Mutations in a nanobody designed against nucleoid-associated protein EG849_04150

The starting design was a nanobody modelled against the Flavobacterium nucleoid-associated protein EG849_04150, or possibly one domain of it. It lay along the target's N-terminal helical stretch and against its C-terminal loop. All structures and binding effects described here were computed, and none was measured. Numbering is sequential along each chain and follows no antibody scheme.

Target: MFGDLMGMMGKLKETQQKIEETKKRLDSVLIDEQSSDGLLKVTLTANRTVKSIEVDDSLLEDKEQLEDYLVLVMNKAIEKASKVNDAELGAVAQDGMPNIPGLDMFK

Starting nanobody: QVQLVESGGGSVQAGGSLRLSCAASGVNGAFLVMGWFRQAPGKQREFVAAIFADGGTTYYADSVKGRFTITRDNAKNTMYLQMDSLKPEDTAVYYCNAFLFEKRVDVDEYWGQGTQVTVSS

Computed backbone of the complex, before any changes:
């Protein structure tokens, strides 16, 4: 009886540590995205940190065109990074969570 | 910022009763388990009682079974410890403890600052 409680609390602490480790590892997971024509390329981490932006010289001639490309490609990249982030963290939490009385009340 | 704040501590004679409260603020999730620990001077912190999110699954240290009752109010993010038939051995600082589950699947542990309970013979 008491051992079941301490076992569950220990598992929660382990899962917390695994989540923290995964968040740090996601800083090294790179997400690449680009415009359909390849003229704008961006790289983010799975934590949504921008690592690089590569702009083809042809986009430098029209400021509004470049700005439109940036909005589209960056939003697409952020969405892709967020999907990877959610999947990685969700898997760690699901695998590590003990059976907790009442947990499904919060889903 | 999540904070756990204990209240209800004080001094009482042996055989008396106290009710501790632990109120949570800044919560953006749900508590999986909440509990009480205590620490007497010169001793290690020891487990007292815990209650899970269902409000009905509880655990007690052997030294307090039958005398202490833990409850929680999920709507208020508050838990309570009813302490009856108090003994001088129950004298300690009582700490609120909780594990929070946030919607991004984060699990975090929190502690209160403690409330003094003193039981005189």
């Amino acid at each position: 009886m008491f051992g079941d409680l301490m076992g569950m609390m220990g598992k929660l602490k382990e899962t917390q540590q695994k989540i923290e480790e995964t968040k740090k590892r996601l800083d090294s997971v790179l997400i690449d995205e680009q415009s359909s024509d390849g003229l704008l390329k961006v790289t983010l981490t799975a934590n949504r940190t921008v690592k690089s932006i590569e702009v083809d010289d042809s986009l430098l001639e029209d400021k509004e065109q470049l700005e439109d490309y940036l909005v589209l490609v960056m939003n697409k990249a952020i969405e892709k990074a967020s999907k990877v982030n959610d999947a990685e963290l969700g898997a760690v939490a699901q695998d590590g969570m003990p059976n907790i009385p009442g947990l499904d009340m919060f889903k | 910022q999540v904070q756990l704040v204990e209240s209800g501590g004080g001094s009482v004679q042996a055989g008396g009763s106290l009710r501790l409260s632990c109120a949570a603020s800044g919560v953006n999730g749900a508590f999986l388990v909440m509990g009480w620990f205590r620490q007497a001077p010169g001793k290690q912190r020891e487990f007292v009682a815990a209650i899970f999110a269902d409000g009905g699954t509880t655990y007690y240290a052997d030294s307090v079974k039958g005398r202490f009752t833990i409850t929680r109010d999920n709507a208020k993010n508050t838990m309570y410890l009813q302490m009856d038939s108090l003994k001088p051995e129950d004298t300690a600082v009582y700490y609120c403890n909780a594990f929070l589950f946030e919607k991004r699947v984060d699990v975090d542990e929190y502690w209160g600052q403690g409330t003094q309970v003193t039981v005189s013979s």

The binder's framework and CDR2 covered target residues M1, F2, L5, M8 and M9, while CDR1 and CDR2 met the target loop from M97 to F106. CDR3 lay over target L12, K13, Q16 and L89, with salt bridges from binder E109 to target K13 and from binder D106 to target K23. Each trial was compared with the baseline, the best design up to that point.

Trial 1, L32S, was predicted to be very harmful. In CDR1, L32 had rested against target M97 and I100, and the variant could not be placed reliably. A small, polar serine probably left these hydrophobic side chains uncovered.

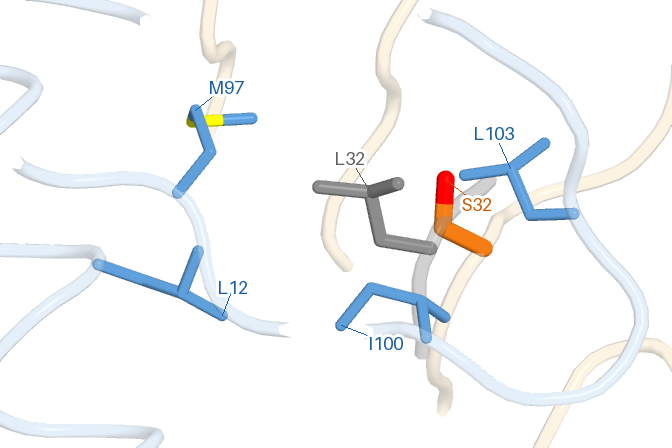
L32S near target M97 and I100, with the old side chain in gray, the new one in orange and target residues in blue. Here and below, any dashes link polar atoms that lie close in one sampled model; the discussion ignores those that don't recur across predictions.

In trial 2, D106W lowered predicted affinity. The CDR3 aspartate had formed a salt bridge with target K23, and no dependable binding mode emerged with tryptophan. Either the lost charge or the added bulk could have been responsible.

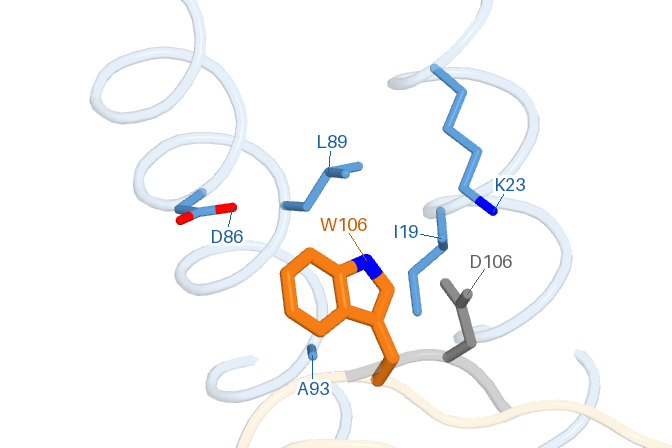
D106W with target I19, K23 and D86.

Trial 3 introduced D54I, and predicted affinity fell sharply. D54 in CDR2 had lain against target P101, whereas the variant's position was uncertain. Aspartate often stabilizes tight turns, so the branched isoleucine may have disturbed the shape of CDR2.

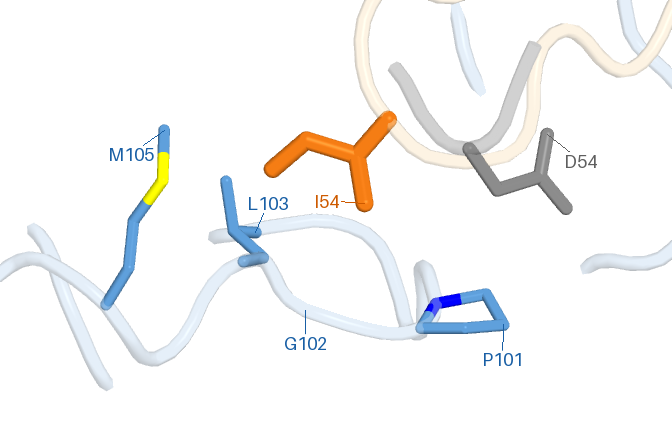
D54I beside target P101, G102 and L103.

D54Y, in trial 4, was also predicted to be very harmful. No trustworthy complex was obtained with a ring in place of the aspartate next to target P101. Although proline often pairs well with aromatic residues, this site appeared to prefer a short, polar side chain.

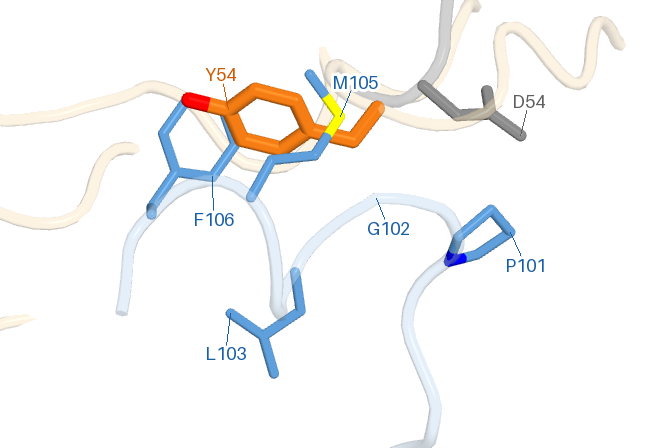
D54Y overlaid on the baseline pose, near target P101, G102 and L103.

With T57G in trial 5, predicted affinity dropped steeply. This CDR2 threonine had also touched target P101, and the model could not settle on a placement without it. Glycine removed the contacting side chain and may have loosened the loop.

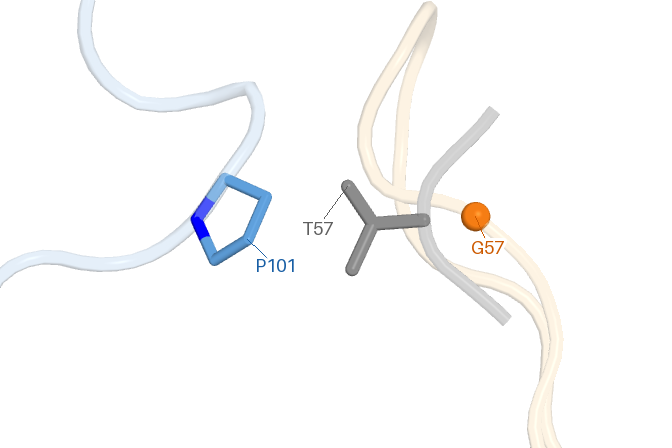
T57G next to target P101.

Trial 6, D54M/T57V/R104H, was predicted to be strongly harmful and left the binding mode unresolved. D54 and T57 had both met target P101, while R104 in CDR3 had made no consistent contact. The earlier trials made the CDR2 mutations the likelier cause, but their effects were not separated.

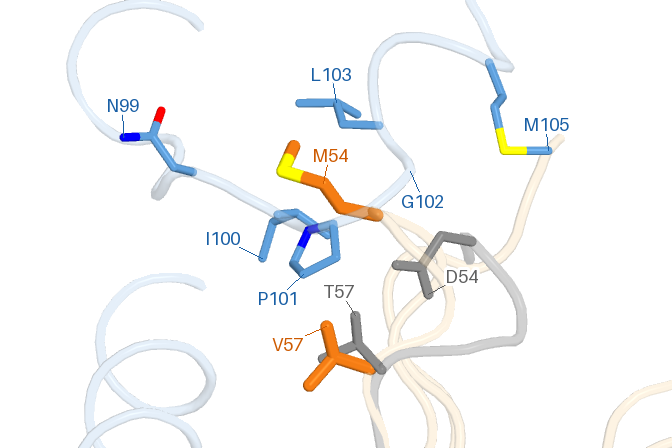
D54M/T57V overlaid on the baseline pose, near target I100, P101 and G102.

In trial 7, A50Y was predicted to be harmless but no better, so A50 stayed. The CDR2 tyrosine kept alanine's contact with target L5 and also reached target M9, which gained binder V33 as a neighbor and lost binder F37. The site evidently had room for a ring, but the contacts may simply have been traded.

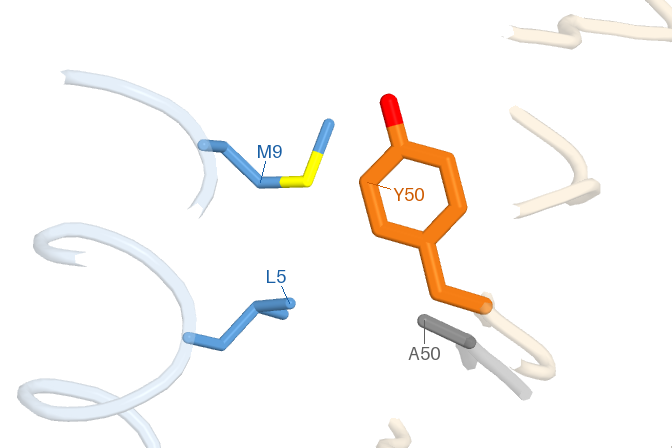
A50Y with target L5 and M9.

Trial 8 made the mutation F99W, and predicted affinity rose. In CDR3, F99 had covered target M9, L12 and K13, whereas W99 covered L12, K13 and Q16. Binder V33 took over from F37 at target M9, and binder F101 lost target L103. The larger indole probably fitted the helix face better, lying on the leucine and the aliphatic parts of lysine and glutamine. F99W entered the baseline.

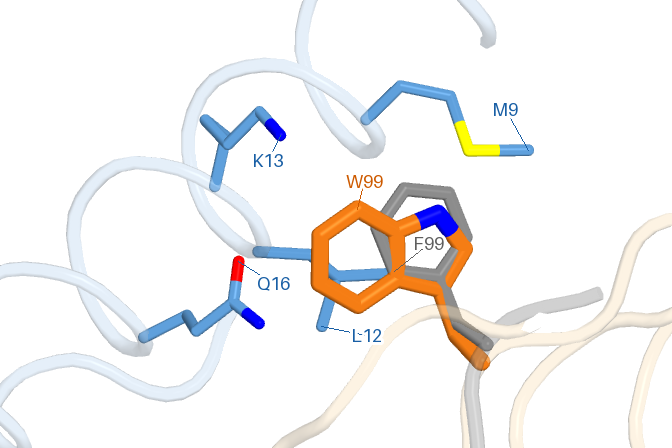
F99W with target M9, L12, K13 and Q16.

W99R, in trial 9, caused a large fall in predicted affinity. The tryptophan's fit against target L12, K13 and Q16 gave way to an uncertain placement. Arginine lacked the broad hydrophobic face and would have brought a positive charge close to K13.

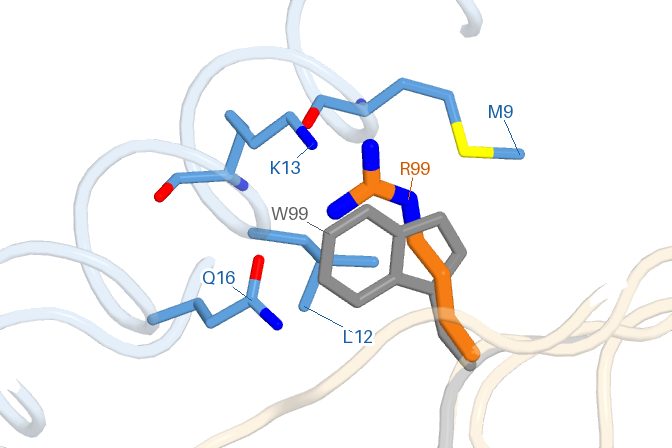
W99R overlaid on the baseline pose, with target L12, K13 and Q16.

In trial 10, V107L was predicted to be helpful. In the baseline, this CDR3 valine had touched target I19 and M97, while leucine lay against target L12, T15 and Q16. Its longer reach plausibly improved packing on the helix, although binder L32 lost target M97 and binder A53 lost target G102. The mutation was kept.

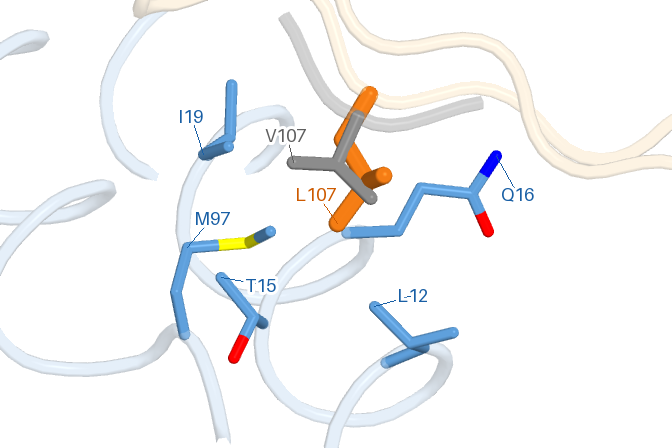
V107L among target L12, T15, Q16, I19 and M97.

Trial 11 combined F31N/V105F/D106N, and predicted affinity rose. In CDR3, V105 had met only target L89, whereas F105 spread over target D86, L89 and G90 and made a backbone hydrogen bond to target K23. N106 replaced the salt bridge to K23 with a hydrogen bond. In CDR1, position 31 remained peripheral, grazing target L103 instead of F106. Binder L32 and A53 also left target F106, for M105 and L103 respectively, and A53 gained a backbone hydrogen bond with target P101. The wider coverage by F105 was a plausible benefit, but no mutation was isolated. All three were carried forward.

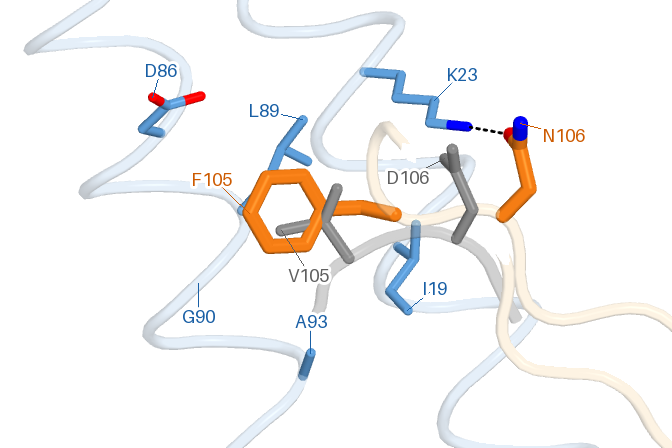
V105F/D106N with target K23, D86, L89 and G90.

W99F/L107E, in trial 12, was predicted to be very harmful, and no reliable complex resulted. W99 had covered target L12, K13 and Q16, and L107 by then touched target L12, T15, Q16, I19 and M97. Since phenylalanine at 99 had been tolerated in the starting design, a charge in the largely hydrophobic site at 107 was probably the greater problem.

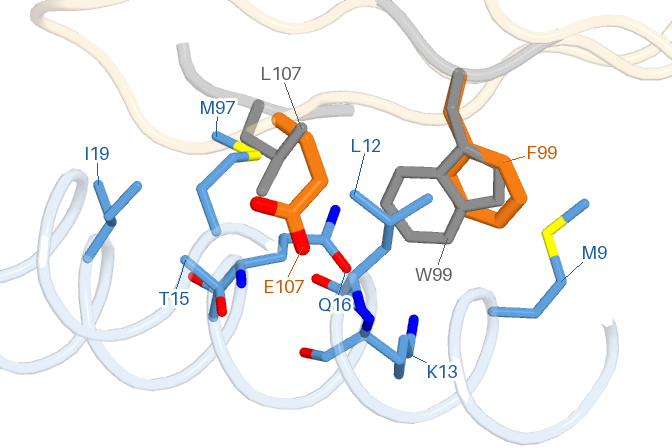
W99F/L107E overlaid on the baseline pose, with target L12, K13, Q16, I19 and M97.

Trial 13, R104G/F105W, was predicted to be helpful. W105 retained the phenylalanine's contacts, added a hydrogen bond to target D86 and reached target A93, which binder F101 no longer touched. Position 104 only brushed target K23, before and after. An indole offers both a broad surface and an NH donor, which seemed to suit this site, though glycine may also have helped the loop turn. Both mutations joined the baseline.

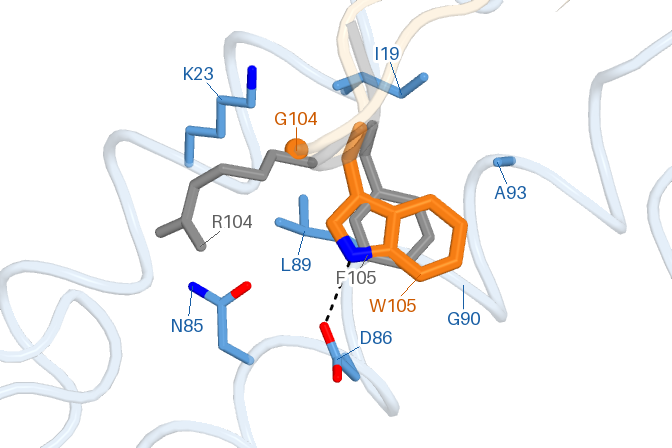
R104G/F105W with target K23, D86, L89, G90 and A93.

In trial 14, N106K left predicted affinity essentially unchanged, and N106 was retained. The hydrogen bond to target K23 dwindled to a marginal contact, but the backbone of binder G104 bonded to K23 instead, and binder F101 regained target A93. The asparagine's bond thus appeared replaceable.

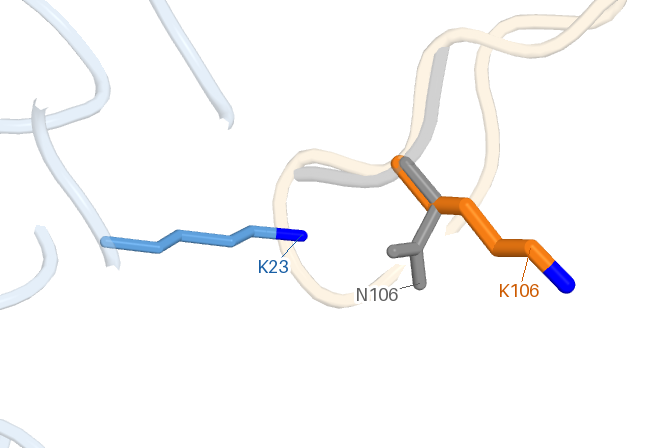
N106K beside target K23.

With L32V/W99E in trial 15, predicted affinity fell a long way. Position 32 moved from target I100 and M105 to L12 and L103. E99 touched only target M9, giving up the tryptophan's hold on L12, K13 and Q16. Binder Y59 also lost target M1, and binder L107 lost target I19. Both mutations removed hydrophobic surface, and either could have contributed.

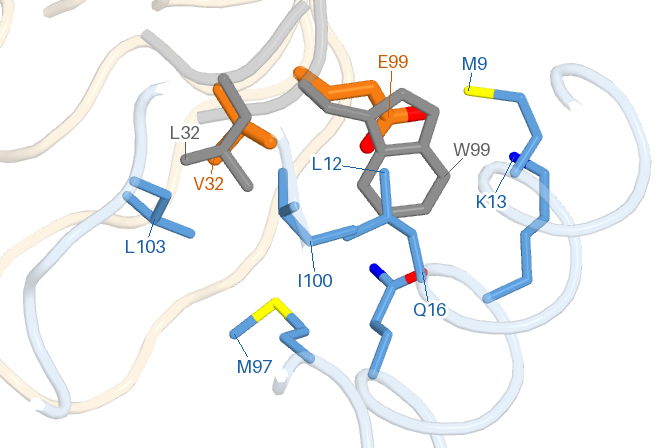
L32V/W99E with target M9, L12, K13, Q16, I100 and L103.

Trial 16, D54E/T57L, was predicted to be harmful. E54 still touched target P101 but lacked the backbone hydrogen bond that D54 now made to it, and L57 lost the threonine's contact with that proline. Binder A53 lost its own bond to P101 and its contact with target L103, and binder L32 lost target M105. The longer side chains may have held CDR2 away from the target loop.

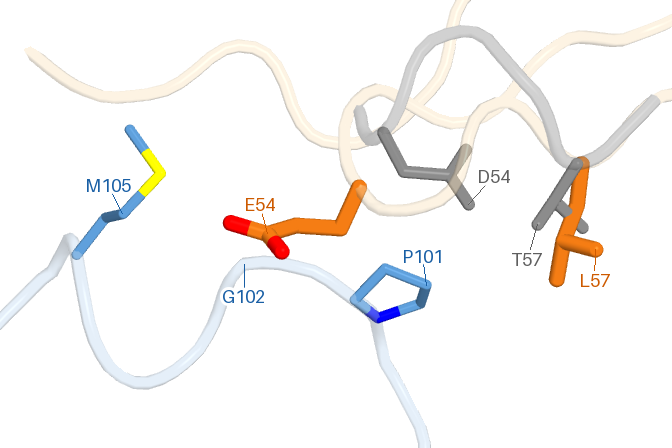
D54E/T57L near target P101, G102 and M105.

In trial 17, Y59L/F101I lowered predicted affinity. In CDR2, L59 preserved the tyrosine's contacts with target M1 and L5. In CDR3, F101 had spanned target M97, M105 and F106, but I101 reached only M105. Nearby contacts were redistributed, with binder L32 moving from target M105 to M97 and L103, and binder A50 leaving target L5. Loss of the ring at 101 was the more visible cost, but it was not tested alone.

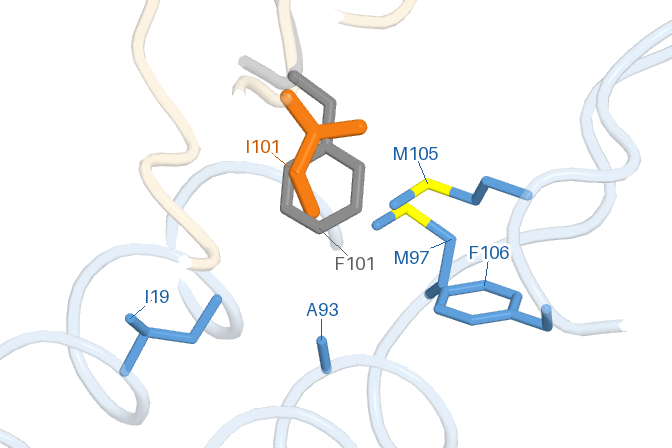
F101I with target M97, M105 and F106.

L107S, in trial 18, was predicted to be very harmful and gave no convincing placement. Leucine had filled the space among target L12, T15, Q16, I19 and M97, with its backbone bonded to Q16. Serine was probably too small and polar to do the same.

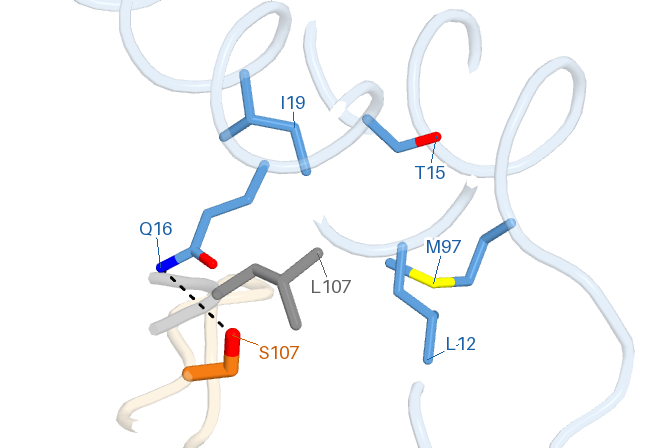
L107S among target L12, T15, Q16, I19 and M97.

Trial 19 introduced F52Y/N106Y/L107W, and predicted affinity fell sharply. In CDR2, Y52 kept the phenylalanine's contacts with target L5, M8, I100 and P101. Y106 leaned on target K23 without the former hydrogen bond. W107 retained the leucine's contacts, adding target M105 and a hydrogen bond to the backbone of target L12. However, the binder shifted, and its L32 lost target I100 and M105. Excess bulk may have displaced it, but the contacts did not single out a cause.

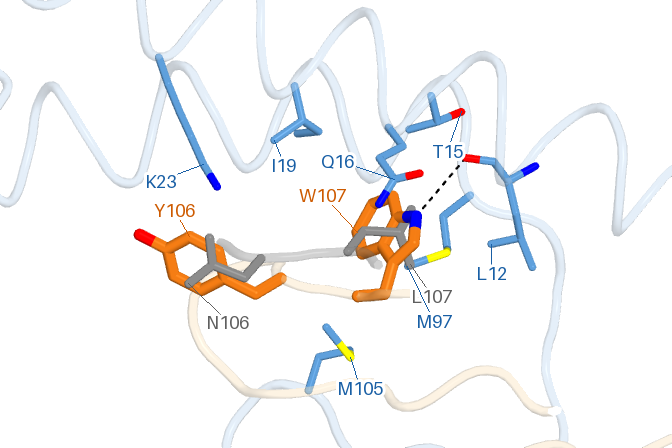
N106Y/L107W with target L12, Q16, I19, K23, M97 and M105.

The best design overall came from trial 13 and carried F31N/F99W/R104G/V105W/D106N/V107L relative to the start. Its predicted affinity was far higher than that of the starting design, and its interface was modelled with confidence.

Final nanobody: QVQLVESGGGSVQAGGSLRLSCAASGVNGANLVMGWFRQAPGKQREFVAAIFADGGTTYYADSVKGRFTITRDNAKNTMYLQMDSLKPEDTAVYYCNAWLFEKGWNLDEYWGQGTQVTVSS

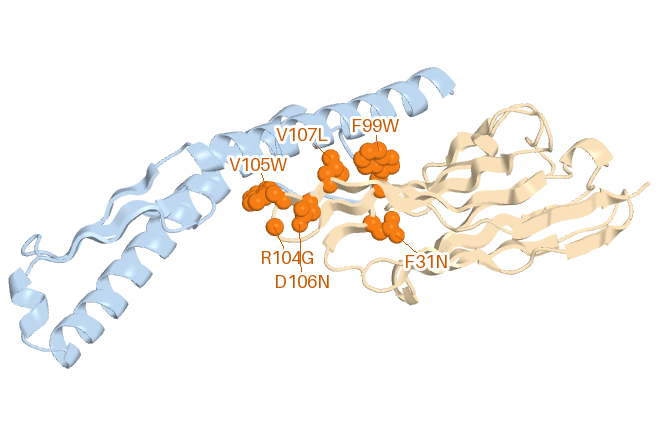
The final complex, with the target in pale blue, the binder in pale orange and side chains that differ from the start as orange spheres.

Overall, the predictions favored a hydrophobic CDR3 fitted to the target's helices. This meant tryptophan at binder position 99 over target L12, K13 and Q16, and leucine at 107 between the target's N-terminal helix and M97. A large aromatic at 105, beside target D86, L89, G90 and A93, featured in two predicted improvements, each alongside other mutations. Against the target's C-terminal loop, the predictions favored keeping binder L32 and F101, with the compact, polar D54 and T57 at target P101. Binder F47, F52 and Y59 covered the target's N-terminus, though none was tested alone.

Binder position 50 tolerated tyrosine, and 106 accepted aspartate, asparagine or lysine, so a salt bridge to target K23 seemed unnecessary. The predictions argued against charged residues at 99, small or charged residues at 107, smaller side chains at 32, and the replacements tried at 54 and 57. Designs with a ring at 106 or 107 also fared worse, so added bulk appeared useful only where the target had room for it.